# Minibinder mutations against adenosylcobinamide kinase

The target is bacterial adenosylcobinamide kinase: MKRITLVTGGSRSGKSKHALELAVSYHNKAFIATAEPTDDEMRARIELHRRQRDASFFTVEEPIDLLAALKSLSENTEVVVLDCITVWLGNLFYRGKITDGTCPEIDAFLDSLEAPSCHLILVTNEVGMGVIPADAATRLFRDTAGSINQILAELAHEVILTVSGIPMKIK

The starting minibinder: SKYSPAFREALRIGRELLEAGDFENALPAFVAALNSPEVGGKLTPAEKIWLYNLFEERLDEAVEADEAAR

Predicted complex (target, then binder):
């Protein structure tokens, strides 16, 4: 069914696990990973996470252009798990692409959500930055992430908040 | 792109925290490194935000992997 599910929560809330569980019953499944390849120090955790995904997921690694990633998928794709919006925004922010709370990549992705081609399951984070010192750049990122999450929640047909491994439908 | 020595040190600290397996304390410890003069004091705000987001996602992955191994 063509719709948008937003899954949100904090660190270790179970949000990614729940998103994968929502996709289990589909046959033609895609996963869009937004984390950039890092140096070897963190690669072992990436490999472990990949082994937990069902082998039937078609995986695209795309840190920047989510619309292009969506368009690259087979037309018979039934569900897409996109993990994670917050990391994606961080990638854009790190590259200095975000101006006035947005950029072309954000605008294009959000525009595409008006008419989803399949079930899109979007994973995002409830952003808490209380112990990182607030400066103009940190505040810009927090405000951008908060604003985008609000827009996604408005566009989504359902919103699920995960807390301590327990999913709660809040929309 | 090339990472600064401080950025690479932050990545190393993150990996060690995840390997230690004390997942409840891992995020506070990593944030302490990002706020320290030795590491965080040598990082730009954009680098700190990127490292925080990356570490939080890797922590979620590590917790899920540990649960699956049980």
């Amino acid at each position: 069914m063509k719709r948008i599910t937003l899954v949100t929560g904090g660190s270790r809330s179970g949000k990614s696990k729940h998103a994968l569980e929502l996709a289990v019953s589909y046959h033609n499944k895609a996963f869009i990973a937004t984390a950039e390849p890092t140096d070897d120090e963190m690669r072992a955790r990436i490999e472990l996470h990949r082994r937990q995904r069902d082998a039937s997921f078609f995986t695209v690694e795309e840190p920047i252009d989510l619309l292009a990633a969506l368009k690259s998928l087979s037309e018979n794709t039934e569900v897409v798990v996109l993990d994670c919006i917050t990391v994606w925004l961080g990638n854009l922010f790190y590259r200095g692409k975000i101006t006035d709370g947005t950029c072309p990549e954000i605008d294009a992705f959000l525009d595409s959500l008006e008419a989803p081609s399949c079930h899109l399951i979007l994973v995002t984070n409830e952003v808490g930055m209380g112990v990182i010192p607030a400066d103009a750049a940190t505040r810009l990122f927090r405000d951008t992430a908060g604003s985008i999450n609000q827009i996604l929640a408005e566009l989504a047909h359902e919103v699920i908040l995960t807390v301590s491994g327990i999913p709660m439908k809040i929309k | 792109s090339k990472y600064s020595p401080a950025f690479r040190e932050a990545l190393r600290i993150g990996r060690e925290l995840l390997e230690a397996g004390d997942f409840e304390n891992a995020l506070p410890a990593f944030v302490a490194a990002l706020n320290s003069p030795e590491v965080g004091g040598k990082l730009t705000p954009a680098e700190k935000i990127w490292l925080y987001n990356l570490f939080e996602e890797r922590l979620d992955e590590a917790v899920e992997a540990d649960e699956a191994a049980r």

All structures and effects described here are computed predictions, and none has been confirmed by experiment.

## Round 1: E57H

Problem: The binder's E57, in helix 4, rests against target V87 and near the negatively charged D83. What does histidine do here?

Solution: Predicted binding is greatly improved, and E57H is kept. H57 contacts both D83 and V87, probably relieving the repulsion between two acids while preserving the packing.

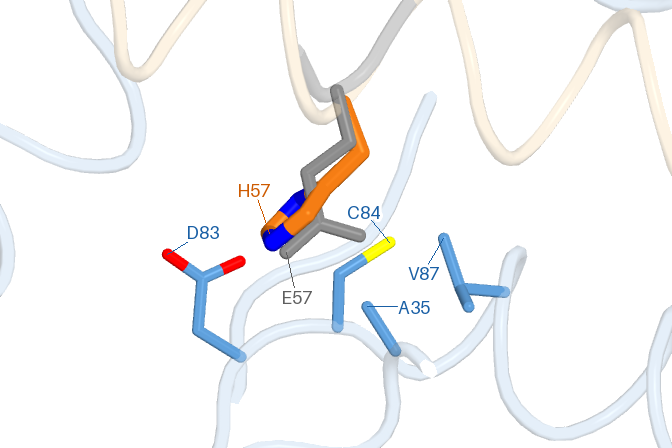
E57H near target D83 and V87, with the old side chain gray, the new one orange and target residues blue. The close-ups each come from a single predicted structure, whose polar contacts are dashed; the description keeps to bonds found in a majority of the models.

## Round 2: Y52V

Problem: Y52, in helix 4, lies against the target's hydrophobic V131 and I132. How does valine compare?

Solution: It reduces predicted binding. V52 only grazes target G128 and V131, and seems too short to cover this loop.

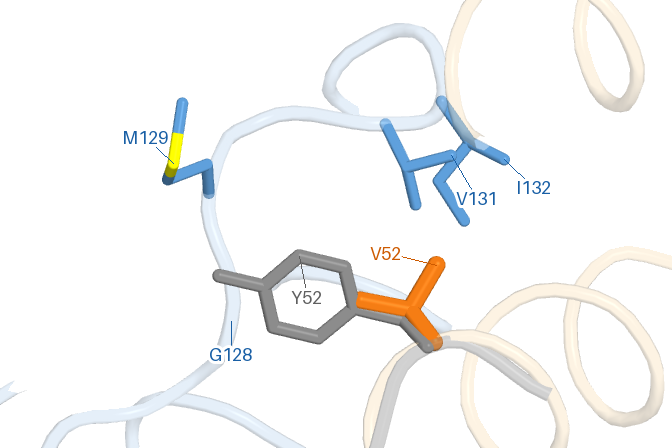
Y52V beside target G128, V131 and I132.

## Round 3: R15H

Problem: R15, in helix 1, forms a salt bridge with target E41. What happens with histidine?

Solution: Predicted binding is reduced. H15 still touches E41, but the salt bridge is gone, suggesting that positive charge matters here.

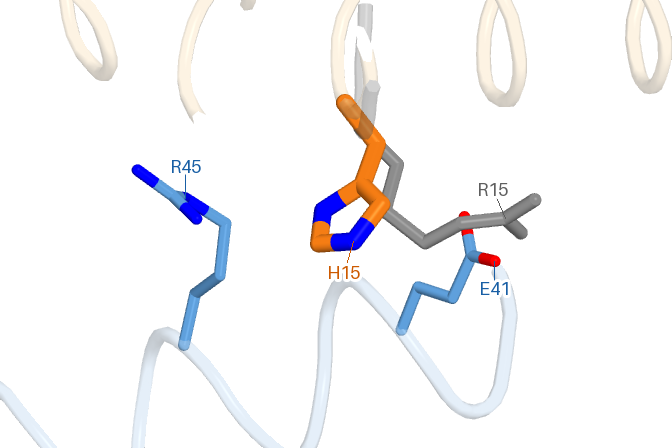
R15H with target E41 and R45.

## Round 4: P45S

Problem: P45, early in helix 4, leans on target A137. What does serine change?

Solution: Predicted binding improves, so P45S joins E57H. S45 makes a hydrogen bond to target D135 that proline cannot, a likely source of the gain.

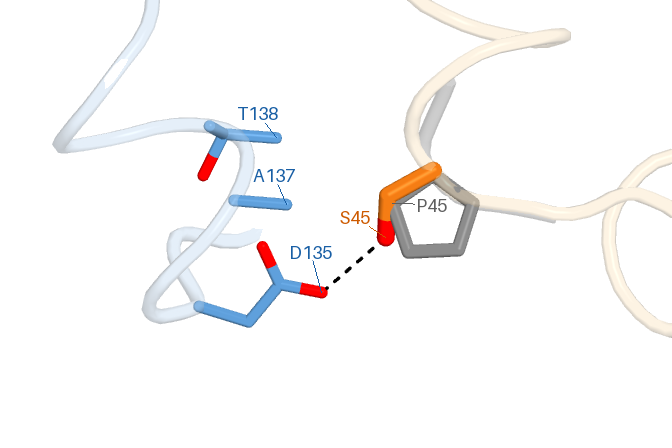
P45S near target D135 and A137.

## Round 5: I49W

Problem: I49, in helix 4, sits against target F93, T138 and F141. How does tryptophan fare?

Solution: Predicted binding is sharply reduced. W49 retains those partners, reaches target V127, I132 and R142, and hydrogen-bonds to T138. These contacts do not explain the loss, though crowding is possible.

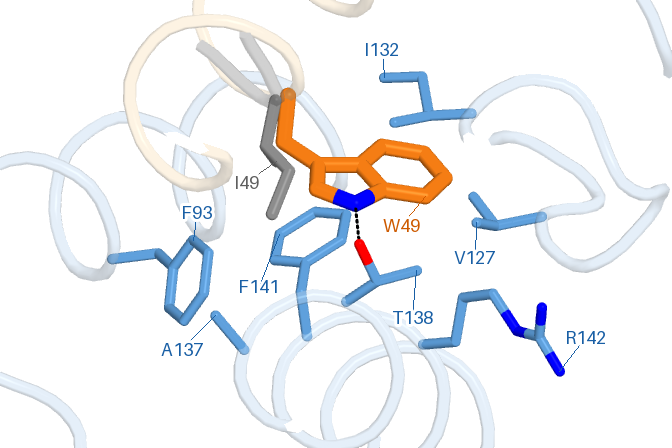
I49W among target F93, I132, T138 and F141.

## Round 6: W50M

Problem: W50, in helix 4, touches target E36, T38 and Y94 and hydrogen-bonds to N91. What if it becomes methionine?

Solution: Predicted binding is essentially unchanged, and W50 stays. M50 holds only E36 and Y94. New contacts elsewhere, including a hydrogen bond from binder Y3 to target E36, may compensate.

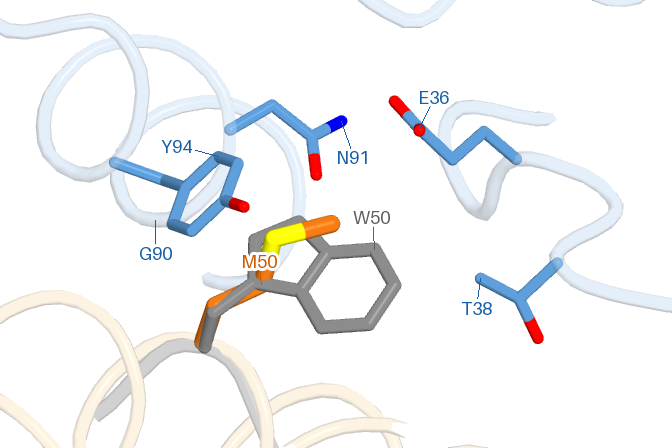
W50M with target E36, T38, N91 and Y94.

## Round 7: E24D and D60R

Problem: E24, in helix 2, brushes target R12. D60, in helix 4, hydrogen-bonds to that residue's backbone and forms a salt bridge with target K15. What follows from shortening one acid and making the other arginine?

Solution: The pair greatly reduces predicted binding, despite salt bridges from D24 to target R12 and from R60 to target D83. R60 puts a positive charge beside K15, and binder L59 and V63 lose contact with R12. The charge reversal is a plausible cause, but neither mutation is tested alone.

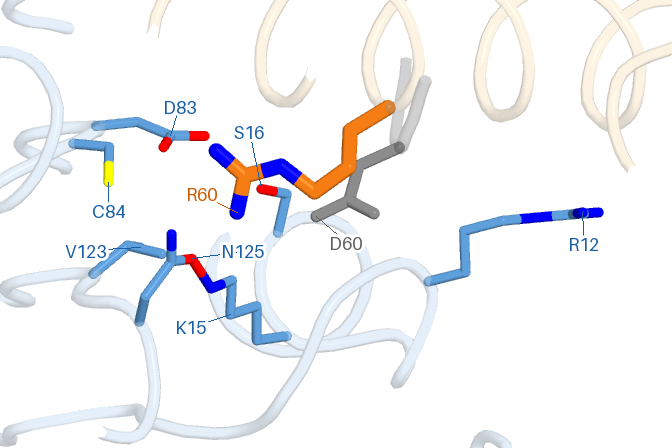
D60R near target R12, K15 and D83.

## Round 8: F23Y and L54E

Problem: F23, in helix 2, grazes target R12, while L54, in helix 4, skims target A35, E36 and T38. How do tyrosine and glutamate compare?

Solution: Predicted binding is much reduced. Y23 still grazes R12, E54 meets target M42, and binder I49 and W50 lose some packing. An acid near target E36 may be unfavorable, although the two effects cannot be separated.

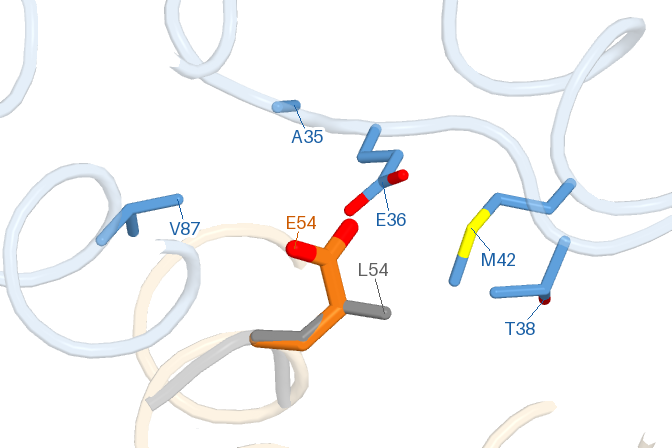
L54E with target A35, E36, T38 and M42.

## Round 9: L54I and L59S

Problem: In helix 4, L54 lightly contacts target A35, E36 and T38, and L59 lies along target R12. What do isoleucine and serine bring?

Solution: They strongly reduce predicted binding. I54 just reaches T38, and S59 has no lasting partner. Lost packing against R12 could be responsible, as could the lower helix propensity of both replacements.

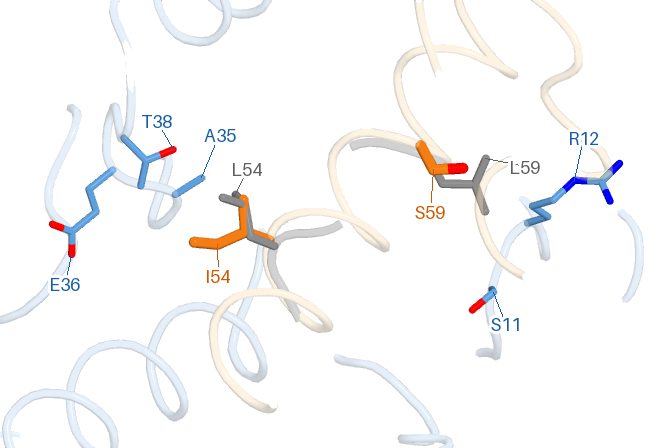
L54I and L59S with target R12, A35, E36 and T38.

## Round 10: A46Y

Problem: A46, in helix 4, sits against target F93 and Y94. What does tyrosine do beside these rings?

Solution: Predicted binding is reduced. Y46 keeps F93 but trades Y94 for target A137, suggesting that a small side chain fits more comfortably.

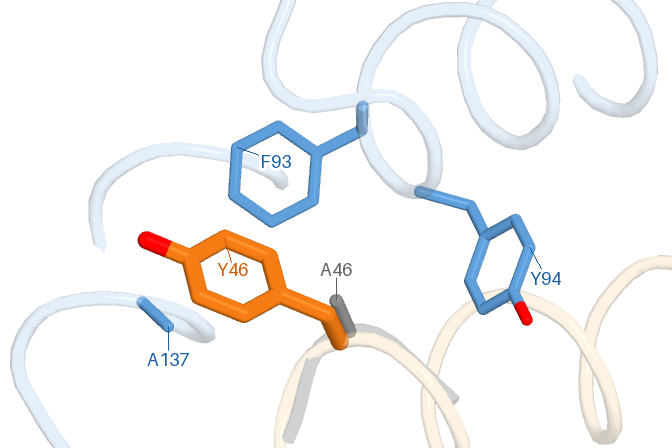
A46Y beside target F93, Y94 and A137.

## Round 11: Y3D and E9K

Problem: The binder's loop residue Y3 touches target T38, while E9, in helix 1, has no consistent target partner. What happens with aspartate and lysine?

Solution: Predicted binding is improved, and both mutations enter the best design so far. Neither new residue contacts the target steadily. The benefit may be indirect, since binder W50 gains a hydrogen bond to target E36, and binder E67 a salt bridge with target K17.

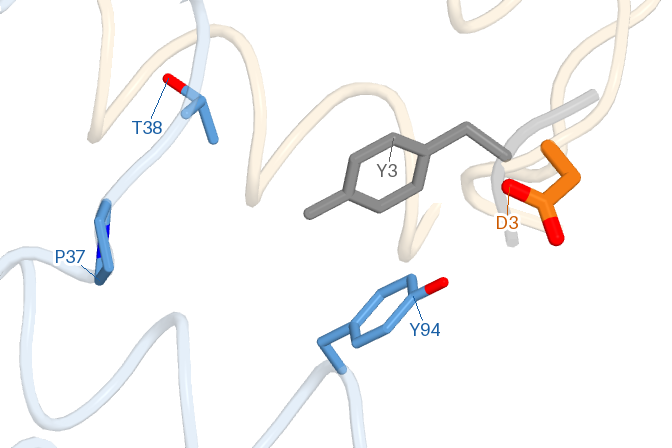
Y3D near target P37, T38 and Y94.

## Round 12: F23T and K48G

Problem: F23, in helix 2, and K48, in helix 4, make glancing contact with target R12 and I132, respectively. How do threonine and glycine fare?

Solution: Together they reduce predicted binding. T23 makes a backbone hydrogen bond to R12, while G48 loses touch with the target. Glycine may loosen the helix, but either mutation could contribute.

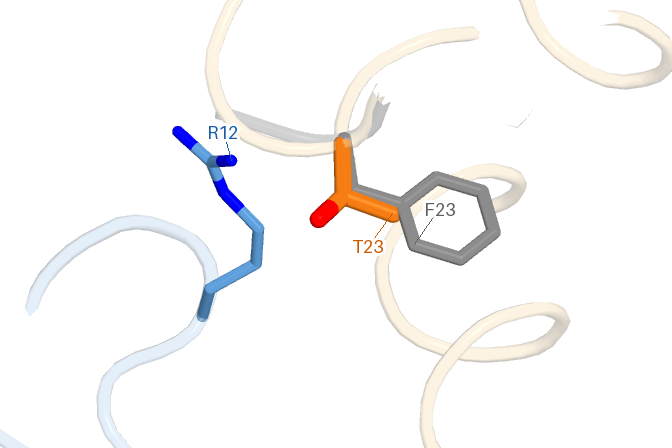
F23T beside target R12.

## Round 13: L27M and E67D

Problem: L27, in helix 2, brushes target S11, and E67, in helix 4, forms a salt bridge with target K17. What do methionine and aspartate change?

Solution: Predicted binding is reduced. M27 still brushes S11, but D67 scarcely reaches K17. The lost salt bridge may matter, though this pair cannot establish that.

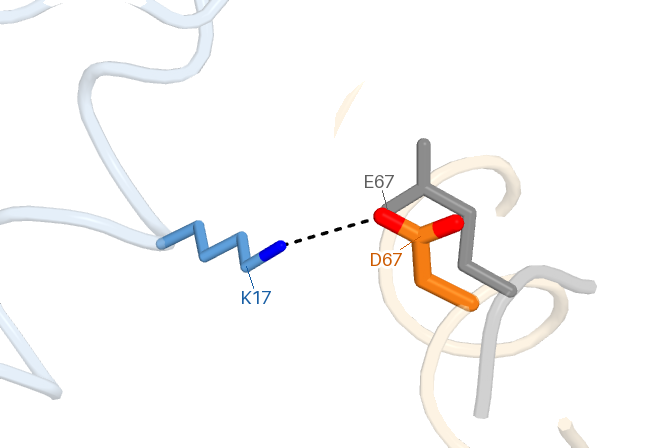
E67D beside target K17.

## Round 14: R58A

Problem: R58, in helix 4, hydrogen-bonds to the target's E36 backbone and touches I46, near the target's positively charged R50. What does alanine do?

Solution: It greatly reduces predicted binding. A58 makes no stable target contact, and binder H57 loses target D83. Arginine's reach and hydrogen bonding apparently outweigh any repulsion.

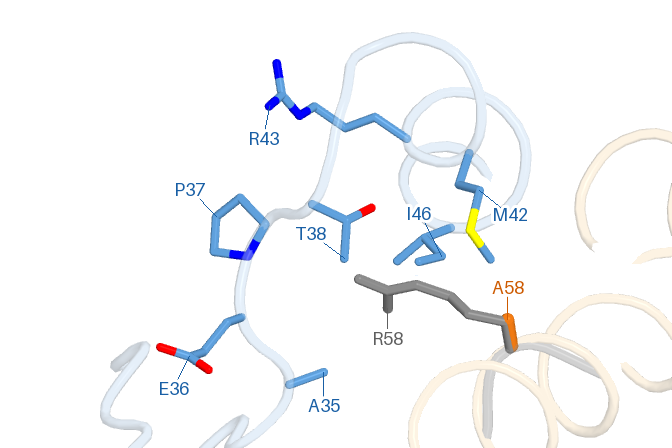
R58A with target E36, M42 and I46.

## Round 15: L11F and E47H

Problem: L11, in helix 1, skims target T38, and E47, in helix 4, rests on target Y94. How do phenylalanine and histidine compare?

Solution: Predicted binding is sharply reduced. F11 presses against T38 and H47 retains Y94, but other contacts vanish, including binder W50's hydrogen bond to target E36. Either ring might disturb the surrounding fit.

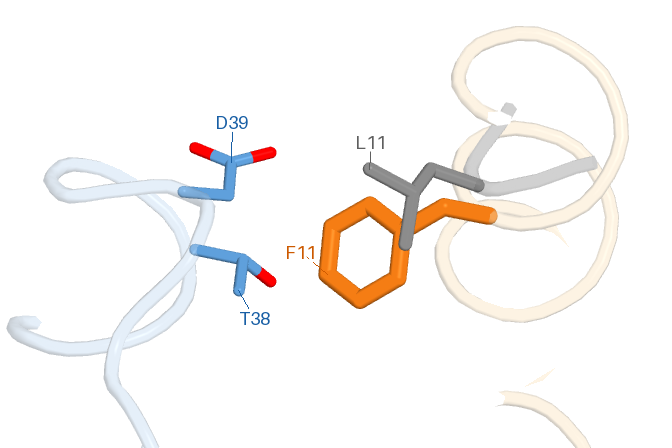
L11F near target T38 and D39.

## Round 16: D3Y and F7V

Problem: Neither the binder's loop residue D3 nor F7, in helix 1, contacts the target consistently. What if tyrosine returns at 3 and valine takes position 7?

Solution: Predicted binding improves, and both are kept. Y3 hydrogen-bonds to target E36 and touches T38, while V7 grazes target Y94. Those tyrosine contacts may help, but round 11 improves while removing Y3, so the credit is uncertain.

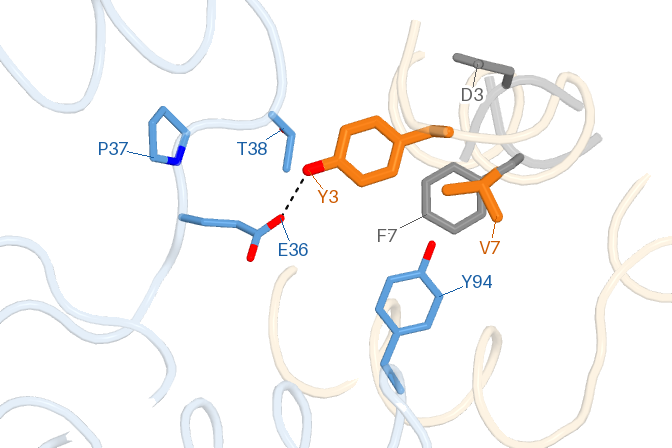
D3Y and F7V with target E36, T38 and Y94.

## Round 17: W50F

Problem: W50 now lies against target E36, T38, Y94 and N91, hydrogen-bonding to the last. What happens with phenylalanine?

Solution: Predicted binding is reduced. F50 retains only E36 and Y94. Methionine does the same without penalty in an earlier design, so the missing hydrogen bond is an incomplete explanation. A rigid ring may adapt less easily, and binder N53 also loses target F141.

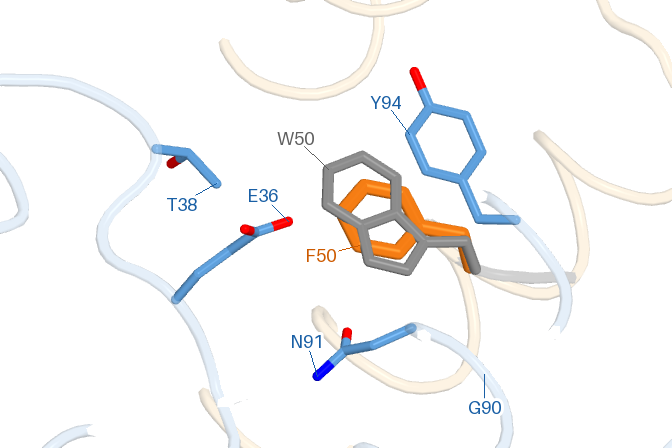
W50F with target E36, T38, N91 and Y94.

## Round 18: S45Y

Problem: S45, in helix 4, hydrogen-bonds to target D135. How does tyrosine, which also carries a hydroxyl, compare?

Solution: The swap reduces predicted binding. Y45 touches D135 without the hydrogen bond, suggesting that serine's short reach places its hydroxyl better.

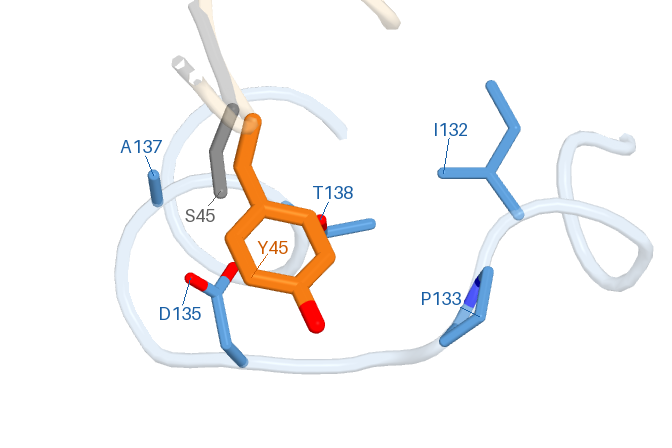
S45Y near target P133, D135 and A137.

## The resulting design

The best design overall comes from round 16. It carries F7V, E9K, P45S and E57H, with Y3 restored, and its predicted binding is greatly improved over the start.

Its sequence: SKYSPAVRKALRIGRELLEAGDFENALPAFVAALNSPEVGGKLTSAEKIWLYNLFEHRLDEAVEADEAAR

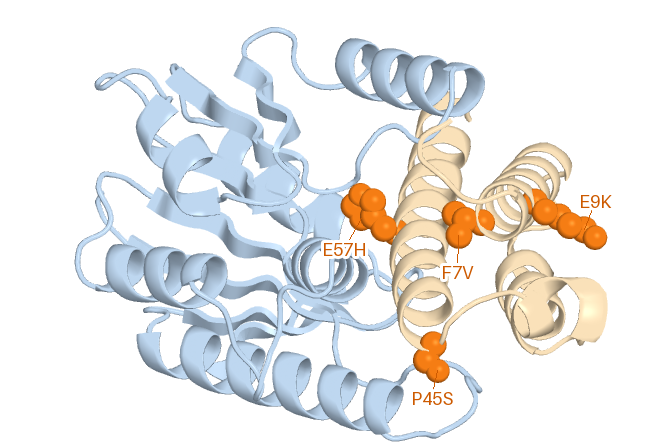
The final complex, with the target pale blue, the binder pale orange and side chains that differ from the start as orange spheres.

## What this target wants

The predictions favor an interface carried mainly by the binder's helix 4. They prefer histidine to glutamate at 57, beside target D83, a short hydrogen-bond donor at 45 for target D135, and arginine at 58 for the target's E36 backbone. From helix 1, arginine at 15 complements target E41.

For packing, they favor a small residue at 46, isoleucine over tryptophan at 49, tyrosine over valine at 52, and tryptophan or methionine at 50. Paired mutations suggest, less firmly, keeping leucines at 54 and 59 and the acids D60 and E67, which can pair with target K15 and K17.

The predictions discourage adding bulk at 45, 46 or 49 and shortening 52 or 58. A side chain that touches more of the target can still reduce predicted binding.